A phenylalanine on a beta strand, with small and greasy side chains around it and charged ones farther out, marks the site studied here on a C2 domain-containing protein. The binder is a miniprotein of 70 residues.

Target sequence: MTSITTTRPADATFVVYDEPRWETQATVWTGIPGAKVPLNLGGDTAVYRAIFVATFSAEALAEGTNGLGCATVFFGNTAAEPVSDNHRYVTTRSNPEWSSHTFVRTIKFDTAFDLRDVTAEVRVKVVGADTKLGIQNWVLKVERFNY

Starting design: GILAILGGVTVEVKFPDPNISEAAKVEMFKLLWRLDQYIMKGDDKKIEEQKDKIREHAEKQGFRVRIERH

Predicted structure:
Amino acid sequence: MTSITTTRPADATFVVYDEPRWETQATVWTGIPGAKVPLNLGGDTAVYRAIFVATFSAEALAEGTNGLGCATVFFGNTAAEPVSDNHRYVTTRSNPEWSSHTFVRTIKFDTAFDLRDVTAEVRVKVVGADTKLGIQNWVLKVERFNY
Amino acid sequence: GILAILGGVTVEVKFPDPNISEAAKVEMFKLLWRLDQYIMKGDDKKIEEQKDKIREHAEKQGFRVRIERH
Repeated sequence: MTSITTTRPADATFVVYDEPRWETQATVWTGIPGAKVPLNLGGDTAVYRAIFVATFSAEALAEGTNGLGCATVFFGNTAAEPVSDNHRYVTTRSNPEWSSHTFVRTIKFDTAFDLRDVTAEVRVKVVGADTKLGIQNWVLKVERFNY
Repeated sequence: GILAILGGVTVEVKFPDPNISEAAKVEMFKLLWRLDQYIMKGDDKKIEEQKDKIREHAEKQGFRVRIERH
């Protein structure tokens, strides 16, 4: 038995969420409108080194012959870890049905300069020319752990 | 909506108007990060001033905001 403890909290936590259905047919990484947290920690800041953990949950519907969608989180222009060609957390098949998907990504910044003007953004894309991906009732949580 | 947990302070922001500007959301994040910095520094005067700025921005944009300290 462990002692009663609080989970070690992040030094800052941001949760952003929205409900309306949004759709895309983009085959290149495109941002879900609003699913982003600008970090904007440049300049005179008390945060010099940080690990960020991003959690994204959404209801998703992929329509089309091969009904496949992919999602990940970018910090600026860098895909957060793990980086994989098989990041297919948001997929459905030929009989479309809504499903819920959740994934976690991480990234480490070693200096305050590395944090300047960085935005954590969920990006998605579809696989296949006739695929349409719907996203709704999504939540993006971004946690910062100073080190 | 936005929920920020910044040490002993929680800020909840809701958007009753679905047509709010993206720029207004971005400004709210900047204000929240500045609050985070003042909280980490323990600058009580700046913390209270920053809470007021967050409330002013929310009122101007039609956001609902609730700020609680634990």

That phenylalanine is the target's Phe14. The binder's first strand lies alongside it, with Gly1, Leu3 and Ile5 making backbone hydrogen bonds to target Tyr17, Val15 and Thr13. Binder Ala4 and Leu6 touch the ring, as do Phe29, Leu32 and Trp33 from the first helix. On that helix, Glu22, Asp36 and Lys41 form salt bridges with target Lys36, Arg144 and Asp44, respectively.

All structures and binding outcomes here are computed, and none has been checked by experiment. Each step alters the working design, the best so far, and is judged against it.

## Step 1: Positions 5 and 36

What happens with glutamine in place of the binder's Ile5 and glutamate in place of its Asp36?

Prediction: The pair is predicted to be neutral, and the starting design stays. Position 5 holds target Thr13 through its backbone, which glutamine can do equally well. Glu36 keeps the salt bridge to target Arg144 and also reaches Ala12, while a few contacts elsewhere fall away.

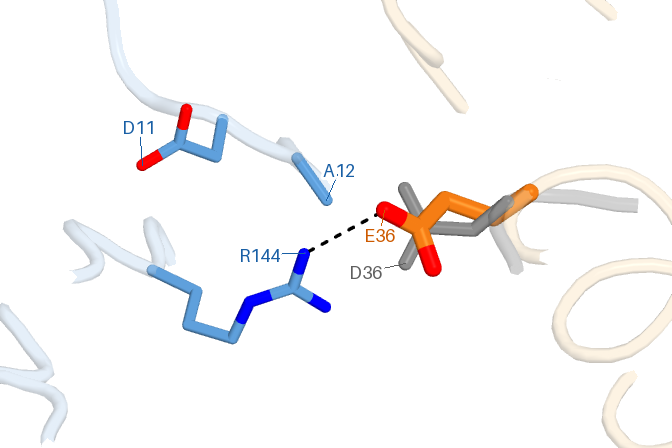
Glutamate in place of Asp36 near target Asp11, Ala12 and Arg144, with the old side chain gray, the new one orange and target residues blue. Each close-up shows one of several predicted models, with close polar atoms joined by dashes; only those that persist from model to model count as bonds in the text.

## Step 2: Position 32

Does the target notice isoleucine in place of Leu32?

Prediction: This is expected to hurt, so leucine remains. Leucine rests against target Phe14, whereas isoleucine only grazes it, and contacts with target Thr45 and Val47 also disappear. The two are isomers, so shape is the likely cause: isoleucine branches closer to the backbone.

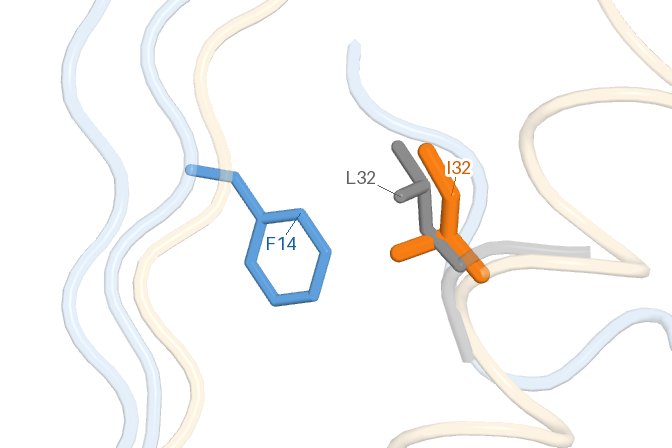
Isoleucine in place of Leu32, beside target Phe14.

## Step 3: Position 3

And the same exchange on the strand, isoleucine in place of Leu3?

Prediction: It is predicted to improve binding and enters the working design. The backbone bond to target Val15 persists, while side-chain packing moves from Val15 to Tyr17. Binder Met40 also shifts from target Val47 to Tyr48. The new packing may help, as may the preference of beta-branched residues for strands.

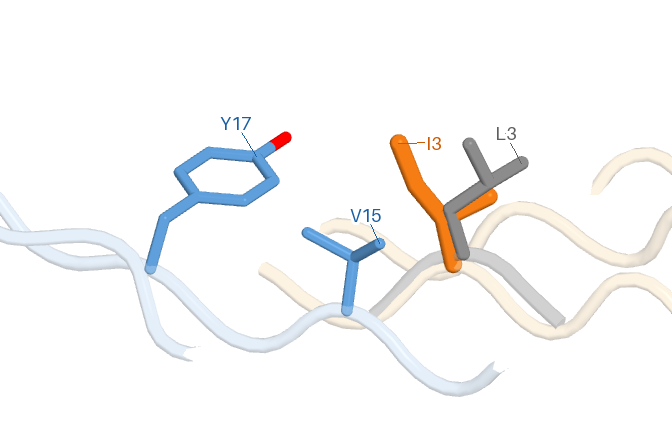
Isoleucine in place of Leu3, with target Val15 and Tyr17.

## Step 4: Positions 4 and 22

What follows from lysine in place of Ala4 together with aspartate in place of Glu22?

Prediction: The pair is predicted to be severely deleterious and is dropped. Beforehand, Ala4 sits against target Phe14 and Glu22 only brushes Lys36 in this model. Afterward, the binder cannot be placed reliably. A long, charged side chain beside the ring is a plausible cause, though this step cannot separate the substitutions.

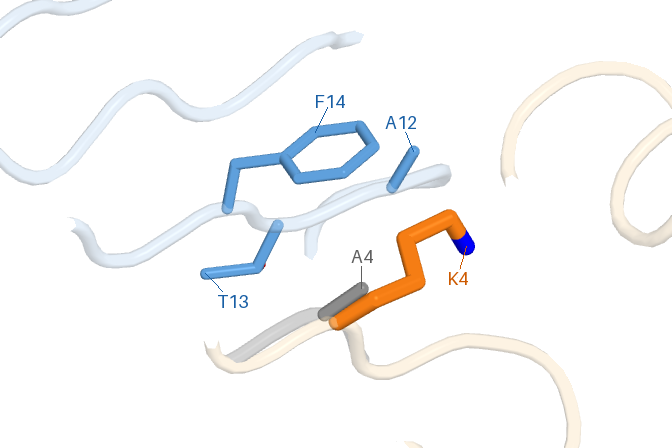
Lysine in place of Ala4, with target Ala12, Thr13 and Phe14.

## Step 5: Position 29

How does the binder fare with isoleucine in place of Phe29?

Prediction: The change is expected neither to help nor to hurt, and phenylalanine stays. Isoleucine gives up target Val16 but still meets Phe14, Val37 and Pro38. A smaller hydrophobic side chain apparently covers enough of this patch.

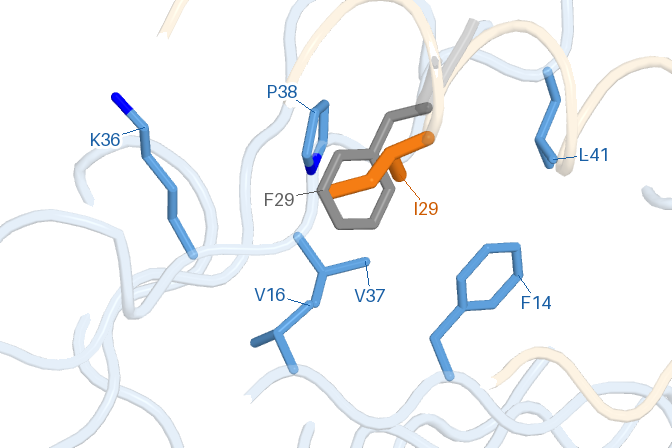
Isoleucine in place of Phe29, among target Phe14, Val16, Val37 and Pro38.

## Step 6: Positions 2 and 36

What of valine in place of Ile2, with asparagine in place of Asp36?

Prediction: Together they are predicted to be beneficial, and both are carried forward. Position 2 loosens its contact with target Val16, and position 36 trades the Arg144 salt bridge for a faint touch on target Asp11 and Ala12. Binder Trp33 gains target Ala12, but other packing is lost. These contacts do not readily explain the gain.

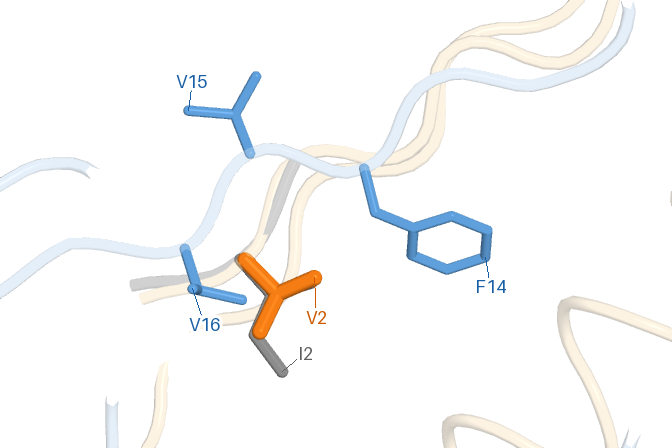
Valine in place of Ile2, with target Phe14, Val15 and Val16.

## Step 7: Positions 30 and 37

Suppose the helix carries arginine in place of Lys30 and alanine in place of Gln37: what then?

Prediction: This variant is superior by the score and becomes the working design. The old side chains hardly reach the target, whereas Arg30 lies against its Asn40 and Ala37 against its Thr45. Binder Val26 now meets target Pro38, and binder Arg34 pairs with target Asp44. The helix seems to sit better against the target's loop, though neither substitution can be credited alone.

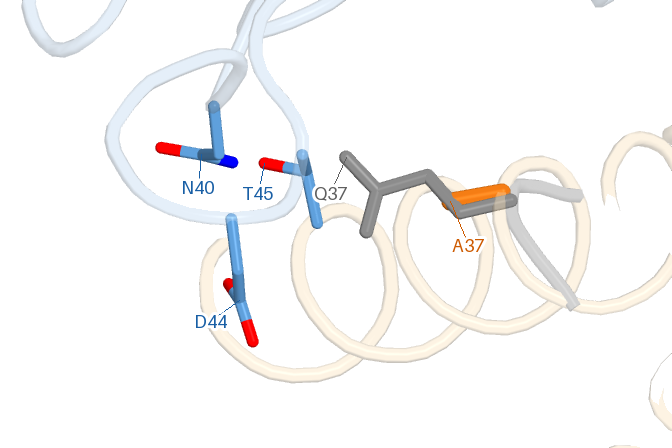
Alanine in place of Gln37, with target Asn40, Asp44 and Thr45.

## Step 8: Positions 12 and 14

On the binder's second strand, what comes of isoleucine in place of Glu12 and tyrosine in place of Lys14?

Prediction: They are predicted to impair binding greatly, and neither is kept. Both original residues merely skim target Tyr17. The new tyrosine does likewise, and the isoleucine finds no lasting partner. Binder Val26 loses target Pro38, but such small changes leave the size of the drop unexplained.

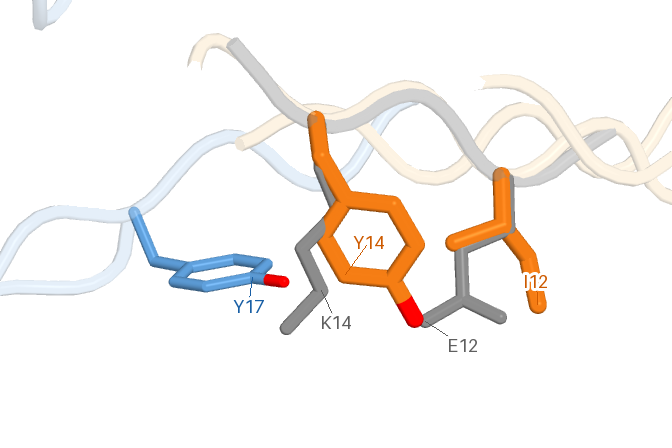
Isoleucine in place of Glu12 and tyrosine in place of Lys14, near target Tyr17.

## Step 9: Position 34

What is the effect of isoleucine in place of Arg34?

Prediction: It is predicted to be neutral, so arginine stays. The salt bridge to target Asp44 vanishes, and isoleucine makes only glancing contact with Thr45. That bridge seems to add little, perhaps because water competes well for both charges.

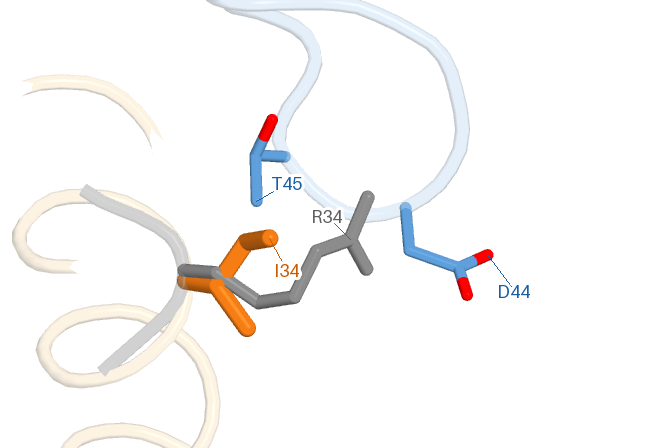
Isoleucine in place of Arg34, with target Asp44 and Thr45.

## Step 10: Position 22

How about leucine in place of Glu22?

Prediction: The variant is inferior by the score and is set aside. In the working design Glu22 forms a salt bridge with target Lys36, while leucine holds no consistent contact. This charge pair appears to matter more than the one at position 34.

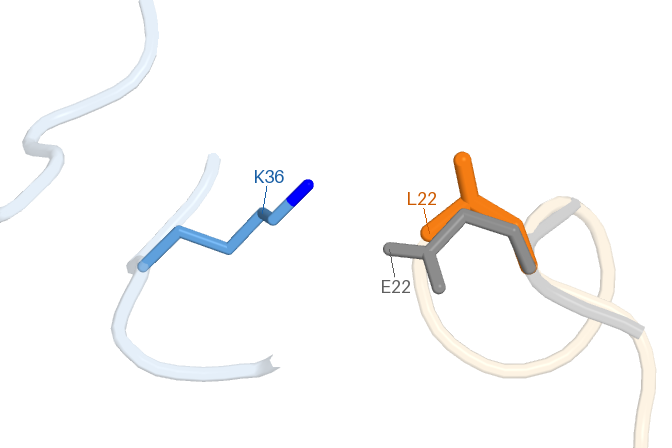
Leucine in place of Glu22, near target Lys36.

## Step 11: Positions 3 and 22

Where do valine in place of Ile3 and phenylalanine in place of Glu22 lead?

Prediction: The combination is expected to hurt and is not adopted. Valine keeps the backbone bond to target Val15 but, a carbon shorter, no longer reaches Tyr17. Phenylalanine leans on target Lys36 without answering its charge. Either loss could contribute.

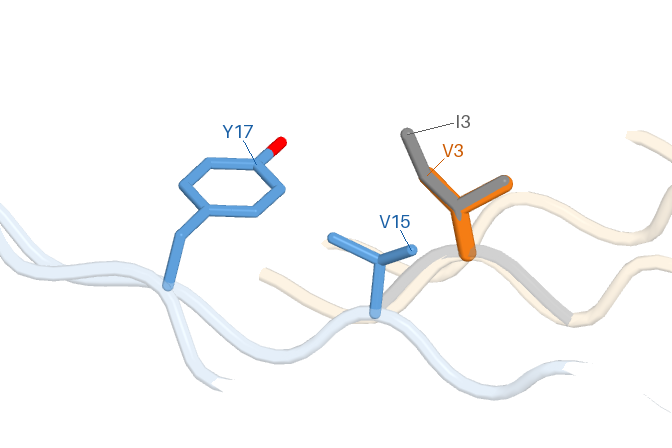
Valine in place of Ile3, with target Val15 and Tyr17.

## Step 12: Positions 29 and 32

What should we expect from glutamate in place of Phe29 and alanine in place of Leu32?

Prediction: These are predicted to impair binding severely, and both are discarded. Both original residues cover target Phe14, and Phe29 also spans target Val16, Val37 and Pro38. The variant has no dependable modelled position on the target. Adding a charge to this greasy patch while shrinking a neighbor probably undoes the hydrophobic center.

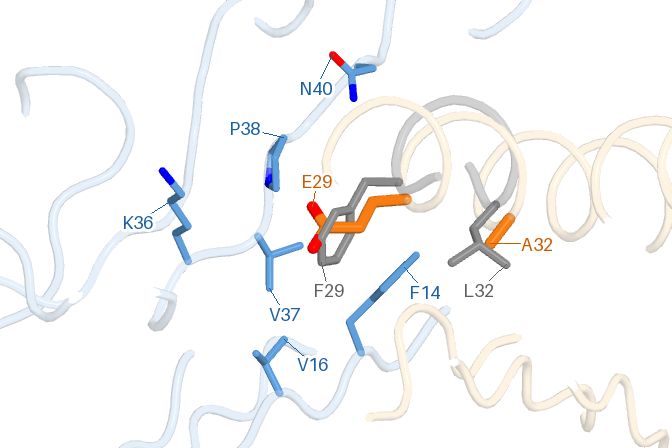
Glutamate in place of Phe29 and alanine in place of Leu32, laid onto the earlier design's pose near target Phe14, Val16, Val37 and Pro38.

## Step 13: Positions 34 and 41

Do tyrosine in place of Arg34 and arginine in place of Lys41 shift the balance?

Prediction: By the score the variant is about level, and the working design stands. Tyrosine exchanges the bridge to target Asp44 for packing against Thr45. Arg41 bonds to the backbone of target Asp44, a residue the lysine scarcely touches, and binder Asn36 gains a hydrogen bond to target Arg144. New contacts need not bring a net benefit.

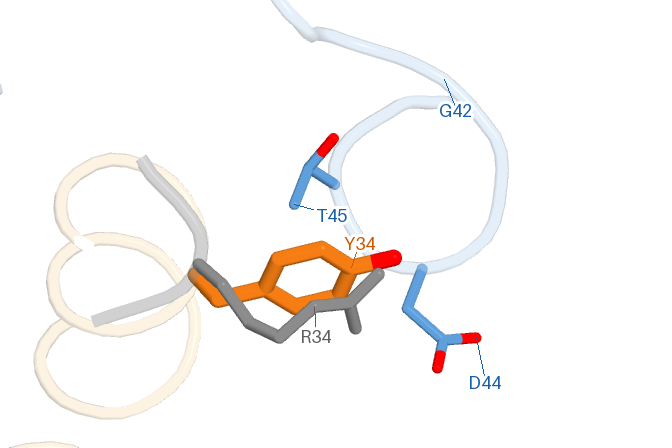
Tyrosine in place of Arg34, with target Gly42, Asp44 and Thr45.

## Step 14: Position 22

What does aspartate in place of Glu22 do on its own?

Prediction: The substitution is predicted to be neutral, and glutamate is retained. The shorter acid still pairs with target Lys36, so charge seems to count more than length. This points to the lysine at position 4 as the trouble in step 4, although the working design has changed since.

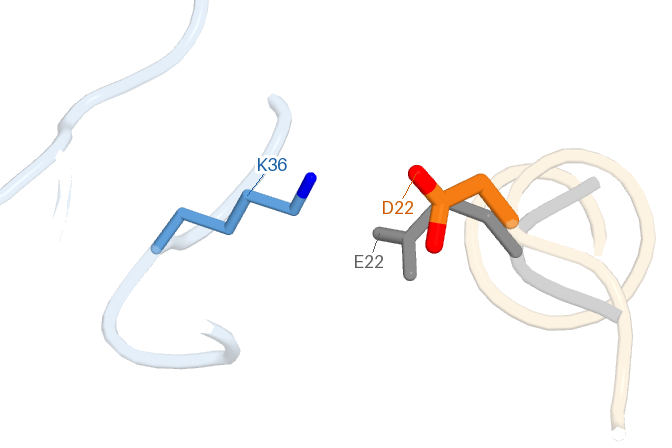
Aspartate in place of Glu22, near target Lys36.

## Step 15: Positions 29 and 33

How does the interface respond to isoleucine in place of Phe29 and arginine in place of Trp33?

Prediction: The result is far inferior by the score and is rejected. Tryptophan touches target Ala12, Phe14, Leu39, Leu41 and Arg144 and hydrogen bonds to the Pro38 backbone. Arginine meets target Phe14, Leu39 and Asn40 and bonds to the Leu39 backbone, but brings a positive charge close to Arg144. Ile29 retains only target Pro38. Since isoleucine alone is tolerated in step 5, suspicion falls mainly on the arginine.

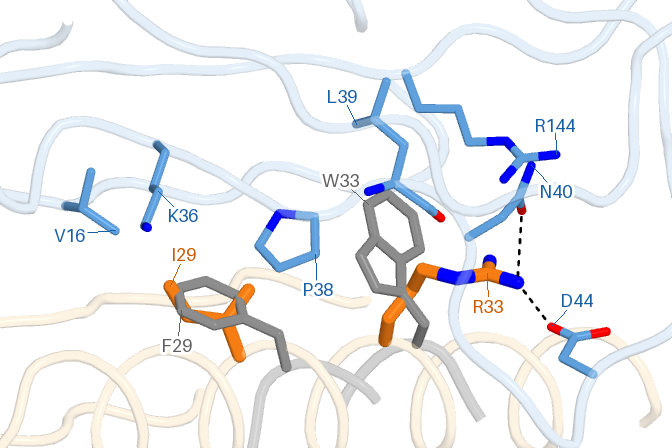
Arginine in place of Trp33 and isoleucine in place of Phe29, with target Pro38, Leu39, Asn40 and Arg144.

## Step 16: Positions 4 and 36

What about methionine in place of Ala4 and arginine in place of Asn36?

Prediction: They are expected to hurt badly, and neither goes forward. Methionine still touches target Phe14, but binder Leu6 loses that ring, and Val26 and Phe29 lose packing too, which suggests crowding. Arginine turns a hydrogen bond with the target's Asp11 backbone into a salt bridge with its side chain, yet lies near the like-charged Arg144. Bulk, repulsion or both may be responsible.

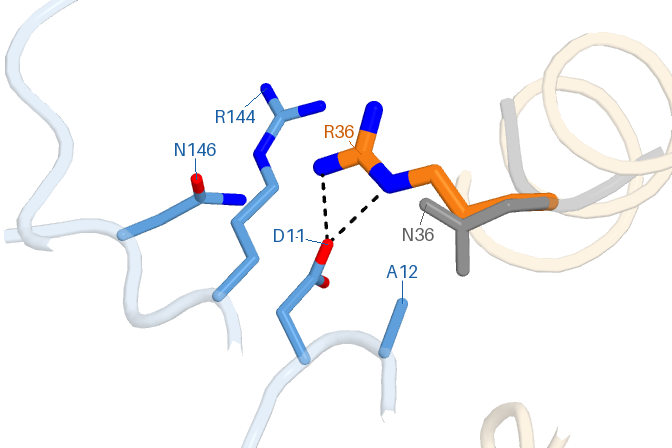
Arginine in place of Asn36, with target Asp11, Ala12, Arg144 and Asn146.

## Step 17: Position 33

How does another aromatic residue compare, tyrosine in place of Trp33?

Prediction: Tyrosine is predicted to be deleterious, so tryptophan stays. It preserves the hydrogen bond to target Pro38 and contact with Phe14, Leu39 and Leu41, but misses Ala12 and Arg144. Binder Val26 and Arg30 also lose their packing. The larger indole probably fills this space more completely.

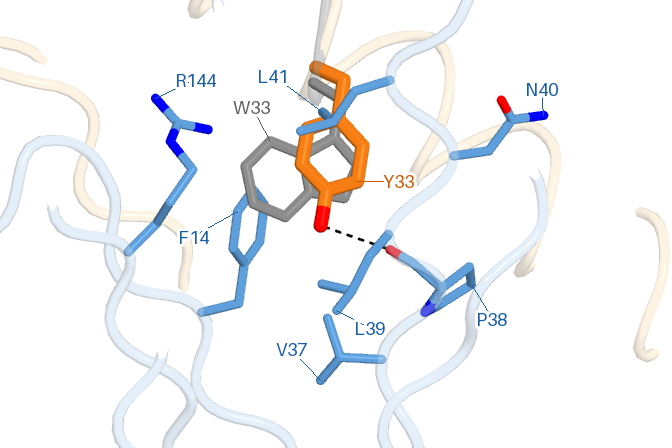
Tyrosine in place of Trp33, among target Phe14, Pro38, Leu39, Leu41 and Arg144.

## Step 18: Position 34

Does lysine in place of Arg34 make a difference?

Prediction: It is expected to leave binding about the same, and arginine remains. Lysine forms the same salt bridge with target Asp44, at a position that also tolerates isoleucine and tyrosine.

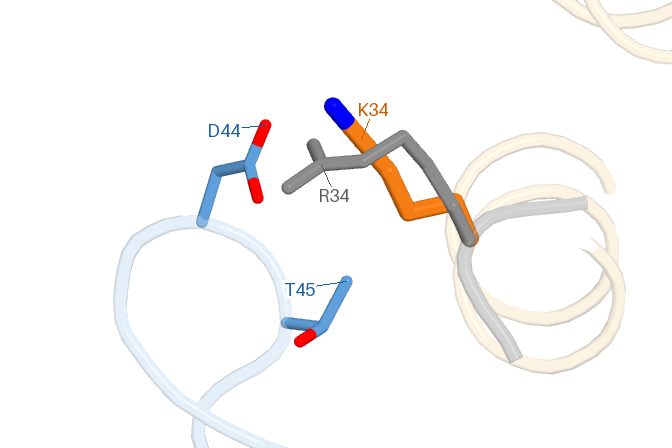
Lysine in place of Arg34, with target Asp44 and Thr45.

## The resulting design

The best design is the one from step 7, far superior to the start by the score and with a confidently predicted interface. Its new residues are Val2, Ile3, Arg30, Asn36 and Ala37.

Final design: GVIAILGGVTVEVKFPDPNISEAAKVEMFRLLWRLNAYIMKGDDKKIEEQKDKIREHAEKQGFRVRIERH

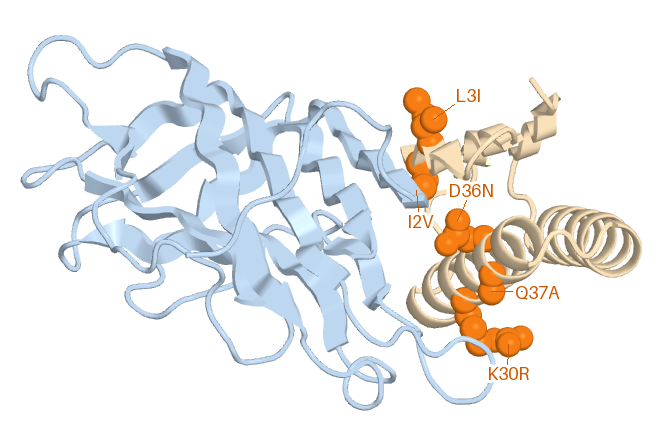
The whole final complex, with the target pale blue, the binder pale orange and side chains that differ from the start as orange spheres.

## What this target wants

The predictions favor a binder strand paired through its backbone with target Thr13, Val15 and Tyr17, and a hydrophobic cover over Phe14. On the binder, that means isoleucine at position 3, probably a small residue at 4, leucine at 32 and tryptophan at 33, with phenylalanine or isoleucine at 29. Leu6 joins this cover but is untested.

Around that center, they favor an acid at binder position 22, facing target Lys36, and the pairs Val2 with Asn36 and Arg30 with Ala37, whose individual roles remain unresolved. Position 34 is permissive.

They disfavor isoleucine at 32, tyrosine at 33 and a hydrophobic residue at 22. Paired substitutions also caution against bulk at 4, charge beside target Phe14, positive groups near target Arg144, and exchanging the binder's Glu12 and Lys14 for isoleucine and tyrosine.